# Side-chain substitutions in a nanobody against a glycosyltransferase 6 domain

A site built largely from loops, with aromatic rings lying among charged groups and exposed backbone, poses a mixed chemical problem: a binder must cover the nonpolar surfaces while leaving the polar groups with hydrogen-bond partners. The site considered here belongs to glycosyltransferase 6 domain-containing protein 1-like, from Eutheria, and the binder is a nanobody. Structures and outcomes alike come from computation, not experiment.

Target sequence: MPGTFVLFFLFHRFVDQYLQQFIQSANKHFMSGYNVIFYILMEDFSKLPPIELGPLRTFKLCIVLRQHVWKDLNYIYMRNLNIYILEHIQYEVDFLFSMTVNQIFKNNFGVEALGKSVAQLHAWWYFGHAKNFPYERSPNSAVFIPFGEGDFYYHGAIFGGTPYEVLAFIEEYKKGVQNDARSGFKSAYEHYLNKYLFINKPTKLLSPEYNWDPNFRPPPQIKHVKIEWQSKSI

Starting nanobody: QVQLVESGGGLVRPGGSLRLSCAASGSFLNLYSFGWYRQAPGKQRELVARIMPNGNTNYADSVKGRFTISRDNAKNAVYLQMNSLKPEDTAVYYCNALDRSIDGGNYWGQGTQVTVSS

The predicted pose of the binder on its target:
């Protein structure tokens, strides 16, 4: 029976405000009827809200330690995820998803989403033209995509696949960040993800239904929204 | 990190116009959506208008047809053109920048007062 996991990262000063809704909705909608392990990556376990899980659901807490003077949380979380996959997750599950906690499940997110390499189409860009996609356009960056090239723009809030394929992405991400750093460059996390997926095509594309912006009424092509984005009012 | 500075607020008569400006600074601003929110005394902060990096816009029903949000990526500026102003539009207006990526930035300006009165 395939196993899955969900990575929690985002707004760590607000993670306690998003995490409960995210987990409650995932408990109901994520891979219903299958064994699921929720890996929750947190910097501070005292922020963990009360969690009630149904059958076939467990969770594990993973400490995220900030060990660098760098303020790049994406790099820190990807390094920690890499370690947990190598040491634990690859022996426990056949498939995994990395997801941020600023989302809420609205409908079933099931085994139809599984694949060796799974990527999320970005709701803001899906109906647009690749010439306008906000890829890294500096030729000096490791993740440069020239104008005139591109196929899709992928959202960084969800990616997945087999442990092997996810590890391959994380290693290329780390290399890209290090190469840019040696040249004095830094790009956005989403740029490294998008370059990787442009070169290494995912085997599964998730429609914008799997990660929709609730500020917009869905057009007719978006019929059954699976996940909506969350944000807190200040 | 993103910093936002609003300007252009003031006192105007009913039926008049104002243009609010929001100067944004920081990295990767082309990945952010920008919005204008307002808060009247004793009320909750509400969305007025939002503009996505792809140019798509969203307006509150109460301002549709009267207000126009726009962005100038070369100047890193966001504007709210407010026409046909009503006393009900009186509020502090806040600029917001929102990134839905893995680290999820959500930044606010200090606000600018708009007063619509005779």

Numbering is sequential along each chain and follows no antibody scheme. Each candidate is made from, and compared with, the best design so far, called the incumbent.

## p.Asn106Arg

Replacing Asn106 in CDR3 with arginine gives a candidate predicted to bind more weakly. Arginine keeps the hydrogen bond to the backbone of target Lys232 and adds contact with Ser233. However, binder Arg100 and Asp103 lose their respective hydrogen bonds to target His155 and Asn74, suggesting that the longer side chain disturbs the loop.

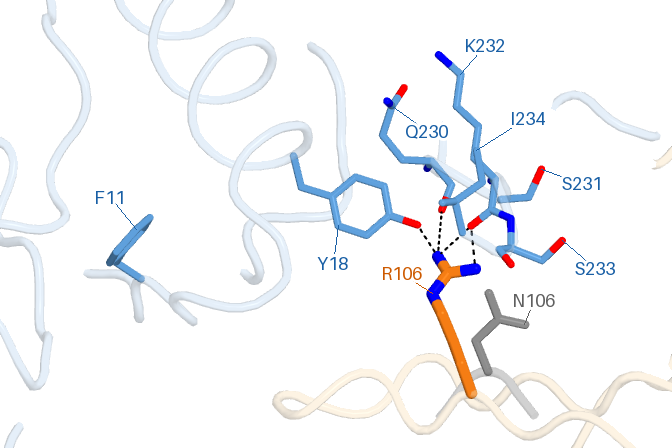
The p.Asn106Arg substitution, with the old side chain gray, the new one orange, and target residues including Lys232 and Ser233 blue. Dashes in these pictures mark polar contacts in a single prediction; only those that persist from model to model count as bonds in the text.

## p.Phe28Tyr + p.Pro53Ile

With tyrosine at CDR1 position 28 and isoleucine at CDR2 position 53, the nanobody is predicted to bind far more weakly. In the incumbent, Phe28 rests against target Ser187, Ala188 and His191, and Pro53 against target Trp124 and Trp125. The candidate cannot be placed reliably, and neither substitution can be blamed separately.

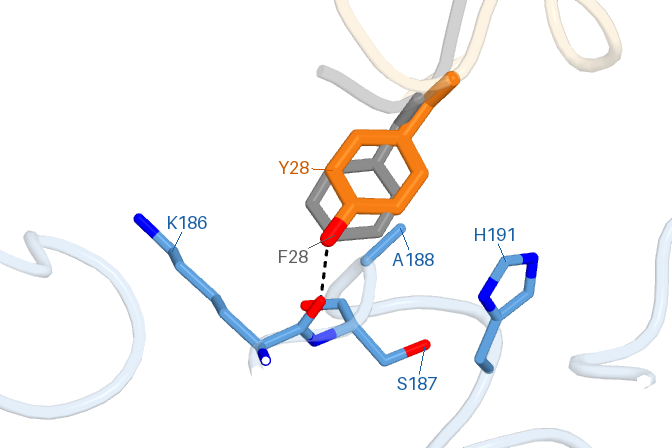
The p.Phe28Tyr substitution beside target Lys186, Ser187, Ala188 and His191.

## p.Arg100Val

Valine in place of CDR3 Arg100 yields a candidate predicted to bind far more weakly. The arginine lies against target Trp124 and Trp229 and hydrogen-bonds to His155 and the Gln230 backbone. No dependable pose emerges with valine, which plausibly lacks the necessary reach and polarity.

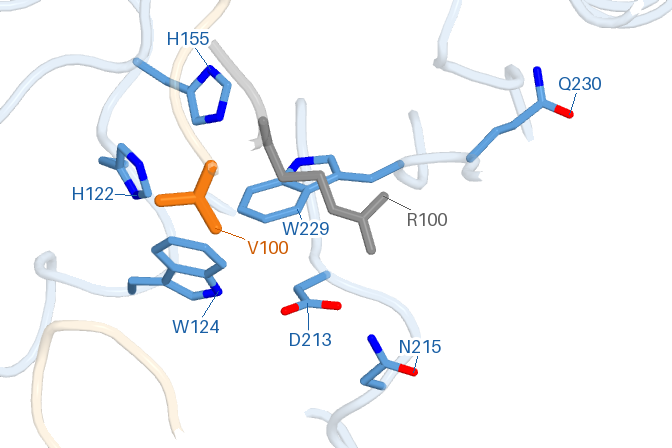
The p.Arg100Val variant laid onto the incumbent's pose, with target Trp124, His155 and Trp229.

## p.Asn30Tyr

Exchanging CDR1 Asn30 for tyrosine leaves predicted binding essentially unchanged. Asparagine only grazes target Pro134, whereas the ring packs against both Pro134 and His191. Binder Asp103 loses its hydrogen bond to target Asn74, perhaps offsetting the added contact, and the incumbent stays.

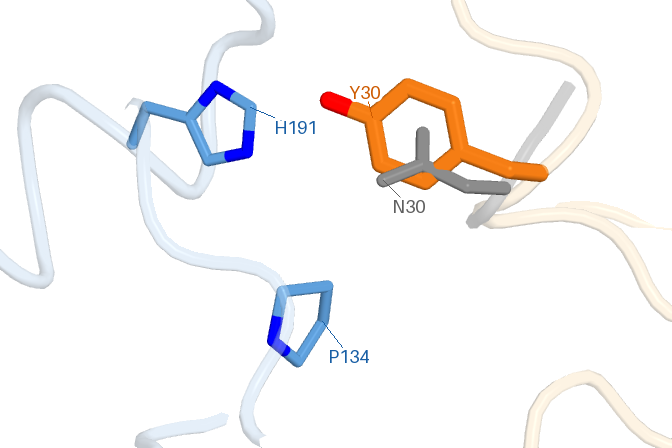
The p.Asn30Tyr substitution with target Pro134 and His191.

## p.Ser33Gly

The candidate with glycine for CDR1 Ser33 is predicted to bind about as tightly as the incumbent and is not adopted. This position's contact with target Trp124 nearly vanishes, while binder Arg50 takes over from Asn56 against target Phe216. The serine side chain appears dispensable.

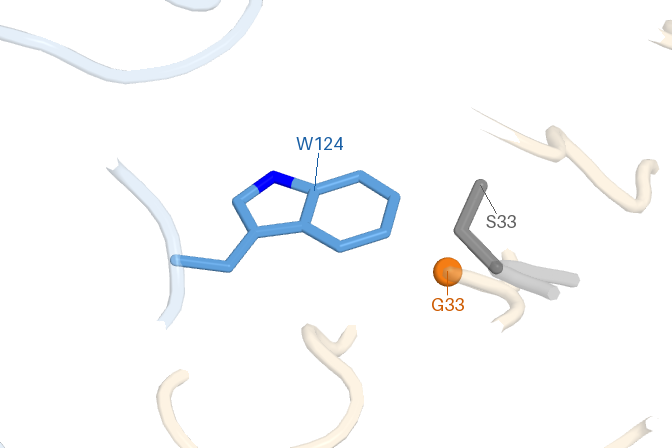
The p.Ser33Gly substitution next to target Trp124.

## p.Ile102Val

Shortening CDR3 Ile102 to valine makes no appreciable difference to predicted binding. Valine still meets target Asn74 and Tyr189 and trades target Thr100 for Leu10, although binder Asp103 loses its bond to target Asn74. The extra carbon seems to matter little, and isoleucine remains.

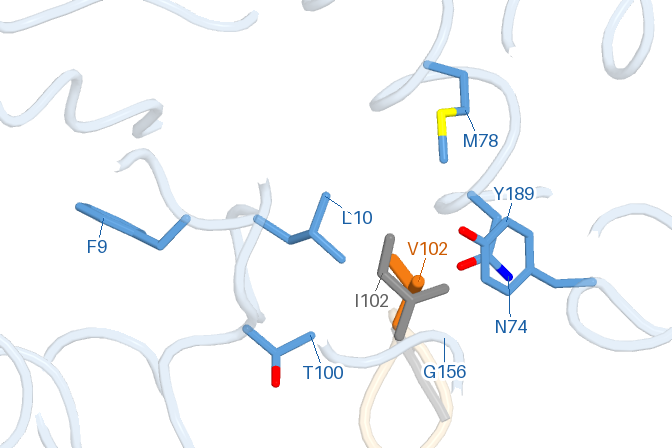
The p.Ile102Val substitution among target Leu10, Asn74, Thr100 and Tyr189.

## p.Leu98Ile

With isoleucine replacing CDR3 Leu98, the candidate is predicted to bind more tightly and becomes the incumbent. Leucine merely brushes target Trp124 and Ser231, but isoleucine packs against Trp229, and the pose shifts. Binder Arg100 gains hydrogen bonds to target His122 and Asn215, and the binder's Ser101 backbone bonds to target His155. In exchange, binder Ser33 and Pro53 leave target Trp124, and binder Met52 leaves target Phe216. Branching closer to the backbone may seat CDR3 better among its polar partners.

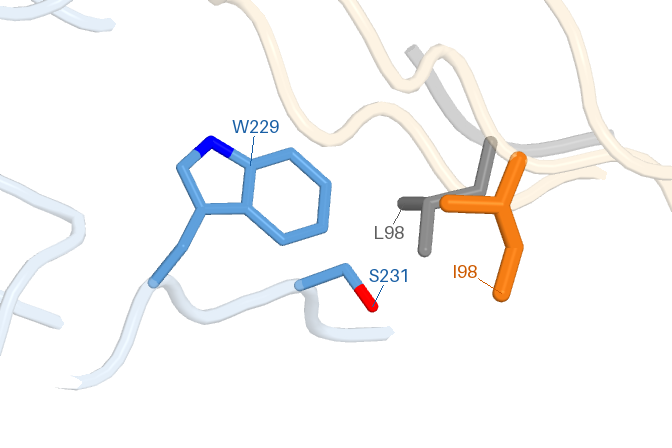
The p.Leu98Ile substitution with target Trp229 and Ser231.

## p.Arg100Tyr + p.Gly105Tyr

Tyrosines at CDR3 positions 100 and 105 produce a candidate predicted to bind far more weakly. Binder Tyr105 reaches target Phe14, Lys232 and Ile234, whereas glycine makes little contact. Binder Tyr100 lies against target Trp124 and Trp229, but offers Asp213 a hydrogen bond in place of arginine's salt bridge. Losing the charge pair may outweigh the added packing, though the substitutions are not separated.

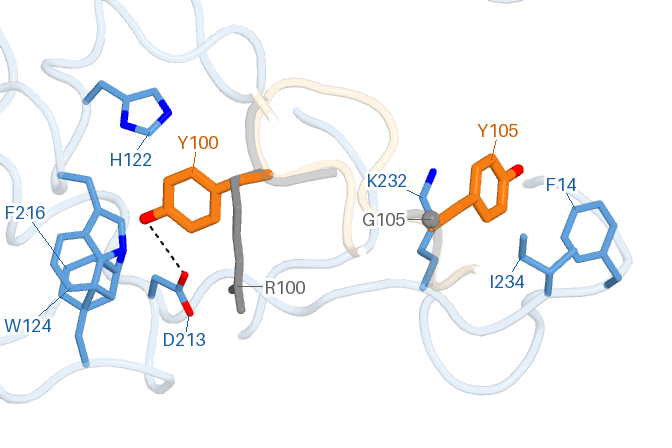
The p.Arg100Tyr + p.Gly105Tyr pair with target Phe14, Trp124, Asp213 and Ile234.

## p.Gly104Val + p.Asn106Leu

When CDR3 carries valine at 104 and leucine at 106, the nanobody is predicted to bind far more weakly. Valine presses against target His12 and Asn102, which glycine only skims. Leucine contacts target Ile234 but lacks asparagine's backbone hydrogen bond to it. The pose shifts and binder Arg100 loses its bonds to target His122 and Asn215, possibly because added bulk displaces the loop.

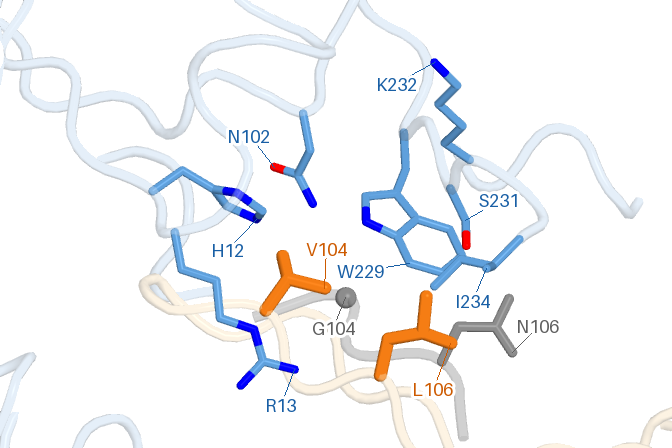
The p.Gly104Val + p.Asn106Leu pair near target His12, Asn102 and Ile234.

## p.Phe28Leu

A candidate bearing leucine instead of CDR1 Phe28 is predicted to bind far more weakly. The incumbent's ring covers target Lys186, Ser187 and Ala188, and without it no reliable pose is found. Since leucine is also hydrophobic, this stretch probably favors a broad, flat side chain.

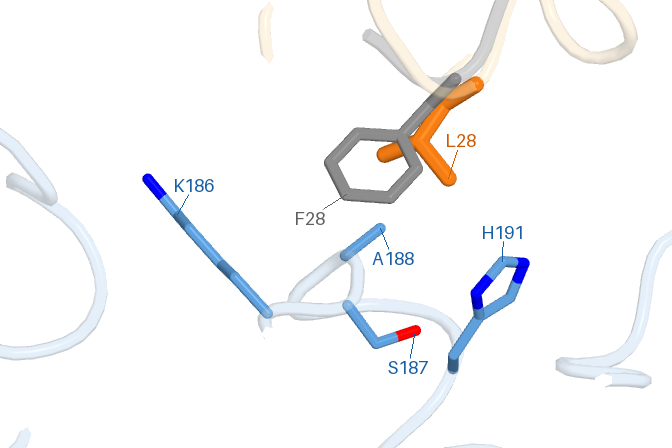
The p.Phe28Leu substitution beside target Lys186, Ser187, Ala188 and His191.

## p.Arg100Leu + p.Asp103Ser

Combining leucine at 100 with serine at 103 gives a CDR3 variant predicted to bind far more weakly. The incumbent has salt bridges from Arg100 to target Asp213 and from Asp103 to target Arg13. Neutral replacements can form neither, a plausible cause that the candidate's uncertain placement leaves unconfirmed.

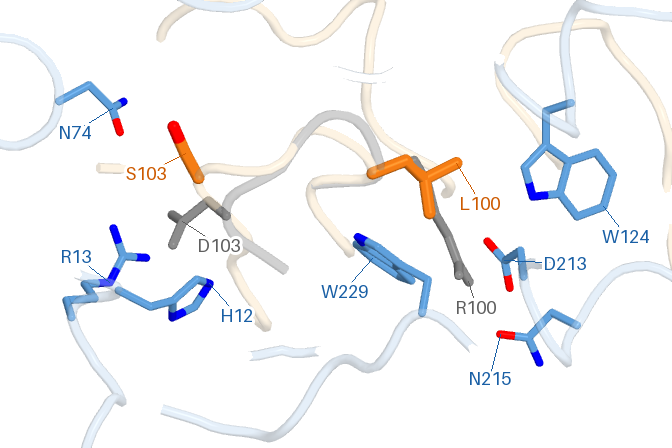
The p.Arg100Leu + p.Asp103Ser variant laid onto the incumbent's pose, with target Arg13, Asp213 and Trp229.

## p.Arg100Gly + p.Tyr107Leu

With glycine at 100 and leucine at 107, both in CDR3, the candidate is predicted to bind far more weakly. It adopts a different pose, in which Gly100 only grazes target Asn74 and Ala188 through Glu190. Binder Leu107 loses tyrosine's hydrogen bond to target Arg13 and its packing against Ile234. Together, the changes seem to unmoor the loop.

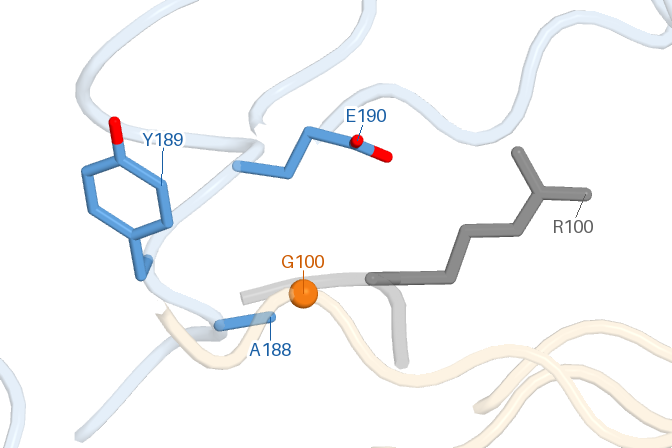
The p.Arg100Gly substitution, with the old binder laid onto the new pose beside target Ala188, Tyr189 and Glu190.

## p.Asn58Asp + p.Asp99Ile

Aspartate at CDR2 position 58 plus isoleucine at CDR3 position 99 yields a nanobody predicted to bind far more weakly. Direct contacts do not explain this, as neither position engages the target much before or after. The effect may be indirect: binder Arg100 loses its salt bridge to target Asp213 and its hydrogen bond to Asn215.

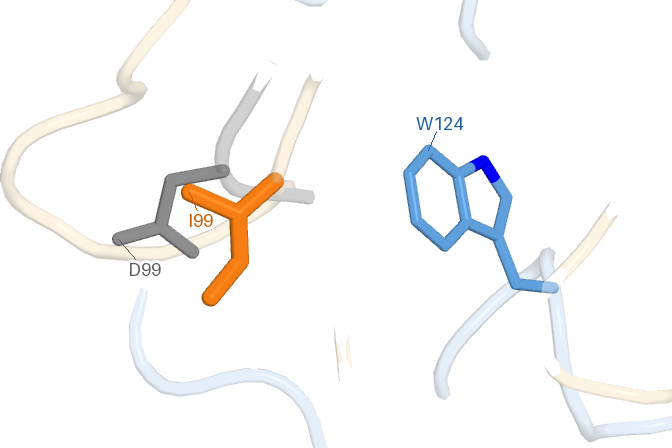
The p.Asp99Ile substitution near target Trp124.

## p.Gly104Pro

The candidate with proline for CDR3 Gly104 is predicted to bind more weakly. Proline finds target Phe11 and Phe14, but the pose shifts, separating binder Ile98 from target Trp229 and breaking the bonds from binder Arg100 to target His122 and Asn215. The valine-containing candidate loses those bonds too, suggesting that this position benefits from glycine's small size or backbone freedom.

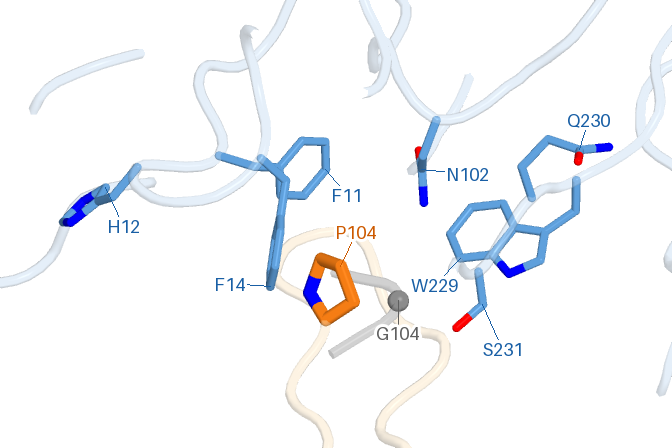
The p.Gly104Pro substitution among target Phe11, His12, Phe14 and Trp229.

## p.Arg100Tyr + p.Ile102Leu

Carrying tyrosine at 100 and leucine at 102 in CDR3, this candidate is predicted to bind far more weakly. The incumbent's Ile102 sits against target Gly156, Ala157 and Tyr189, but no trustworthy pose shows what leucine does. Loss of the binder's arginine may suffice, given that every candidate lacking it fares poorly.

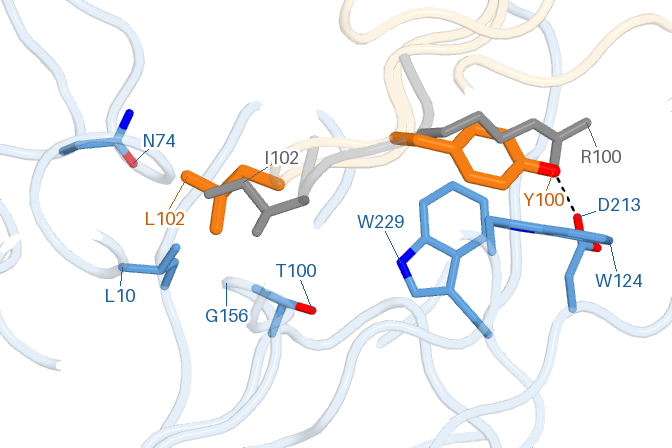
The p.Arg100Tyr + p.Ile102Leu pair with target Trp124, Gly156, Asp213 and Trp229.

## p.Asn54Glu

Changing CDR2 Asn54 to glutamate gives a candidate predicted to bind far more weakly. Asparagine hydrogen-bonds to the backbone of target Trp124 and leans on Trp125. Glutamate is longer, charged and has no side-chain donor, so it may fit poorly, although the complex is too uncertain to show this.

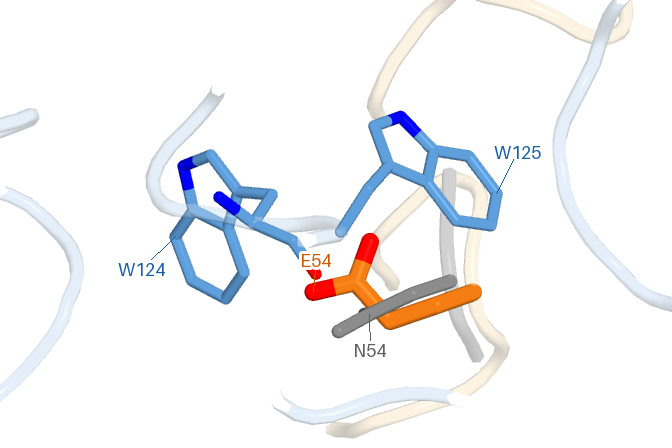
The p.Asn54Glu variant laid onto the incumbent's pose, with target Trp124 and Trp125.

## p.Ile102Ala + p.Gly105Asp

With alanine at 102 and aspartate at 105 in CDR3, the candidate is predicted to bind more tightly, and both substitutions are kept. Alanine gives up target Tyr189 but retains packing against Gly156 and Ala157 and the backbone hydrogen bond to target Asn102. Binder Asp105 only brushes target His12 and Lys232.

Elsewhere, binder Ile98 moves from target Trp229 to Ser231, the binder's Asp103 backbone switches from target His12 to Lys232, and binder Ser101 loses its bond to target His155. The gain may reflect this resettling of the loop, and neither substitution can claim it alone.

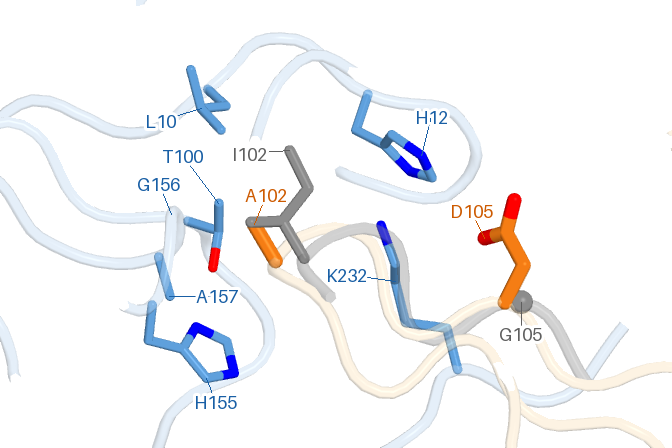
The p.Ile102Ala + p.Gly105Asp pair with target His12, Gly156, Ala157 and Lys232.

## p.Leu98Ile + p.Ile102Ala + p.Gly105Asp

The best design overall carries these three CDR3 substitutions and is predicted to bind far more tightly than the starting nanobody. Its interface is modelled with moderate confidence.

Final sequence: QVQLVESGGGLVRPGGSLRLSCAASGSFLNLYSFGWYRQAPGKQRELVARIMPNGNTNYADSVKGRFTISRDNAKNAVYLQMNSLKPEDTAVYYCNAIDRSADGDNYWGQGTQVTVSS

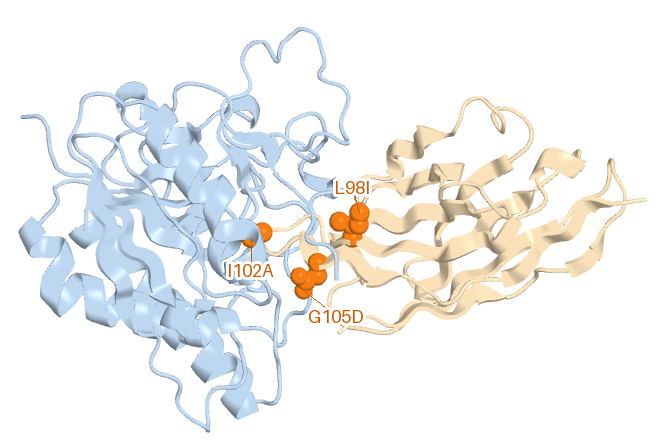
The final complex, with the target pale blue, the binder pale orange, and side chains differing from the start as orange spheres.

The predictions favor a binder with arginine at 100, spanning target Trp229 to reach Asp213 and Asn215. They also favor phenylalanine at 28, over target Lys186 through Ala188, and asparagine at 54, against target Trp124 and Trp125. Within CDR3, they prefer isoleucine at 98, alanine at 102 together with aspartate at 105, and the original Gly104 and Asn106, whose backbones pair with that of target Lys232.

Binder positions 30 and 33 tolerate the substitutions tried. The changes to avoid, on this computed evidence, are replacing Arg100, removing the ring at 28, placing glutamate at 54, and enlarging 104 or 106. Added packing appears to be a poor trade when it costs CDR3 its salt bridge or its hydrogen bonds around target Asp213 and Asn215.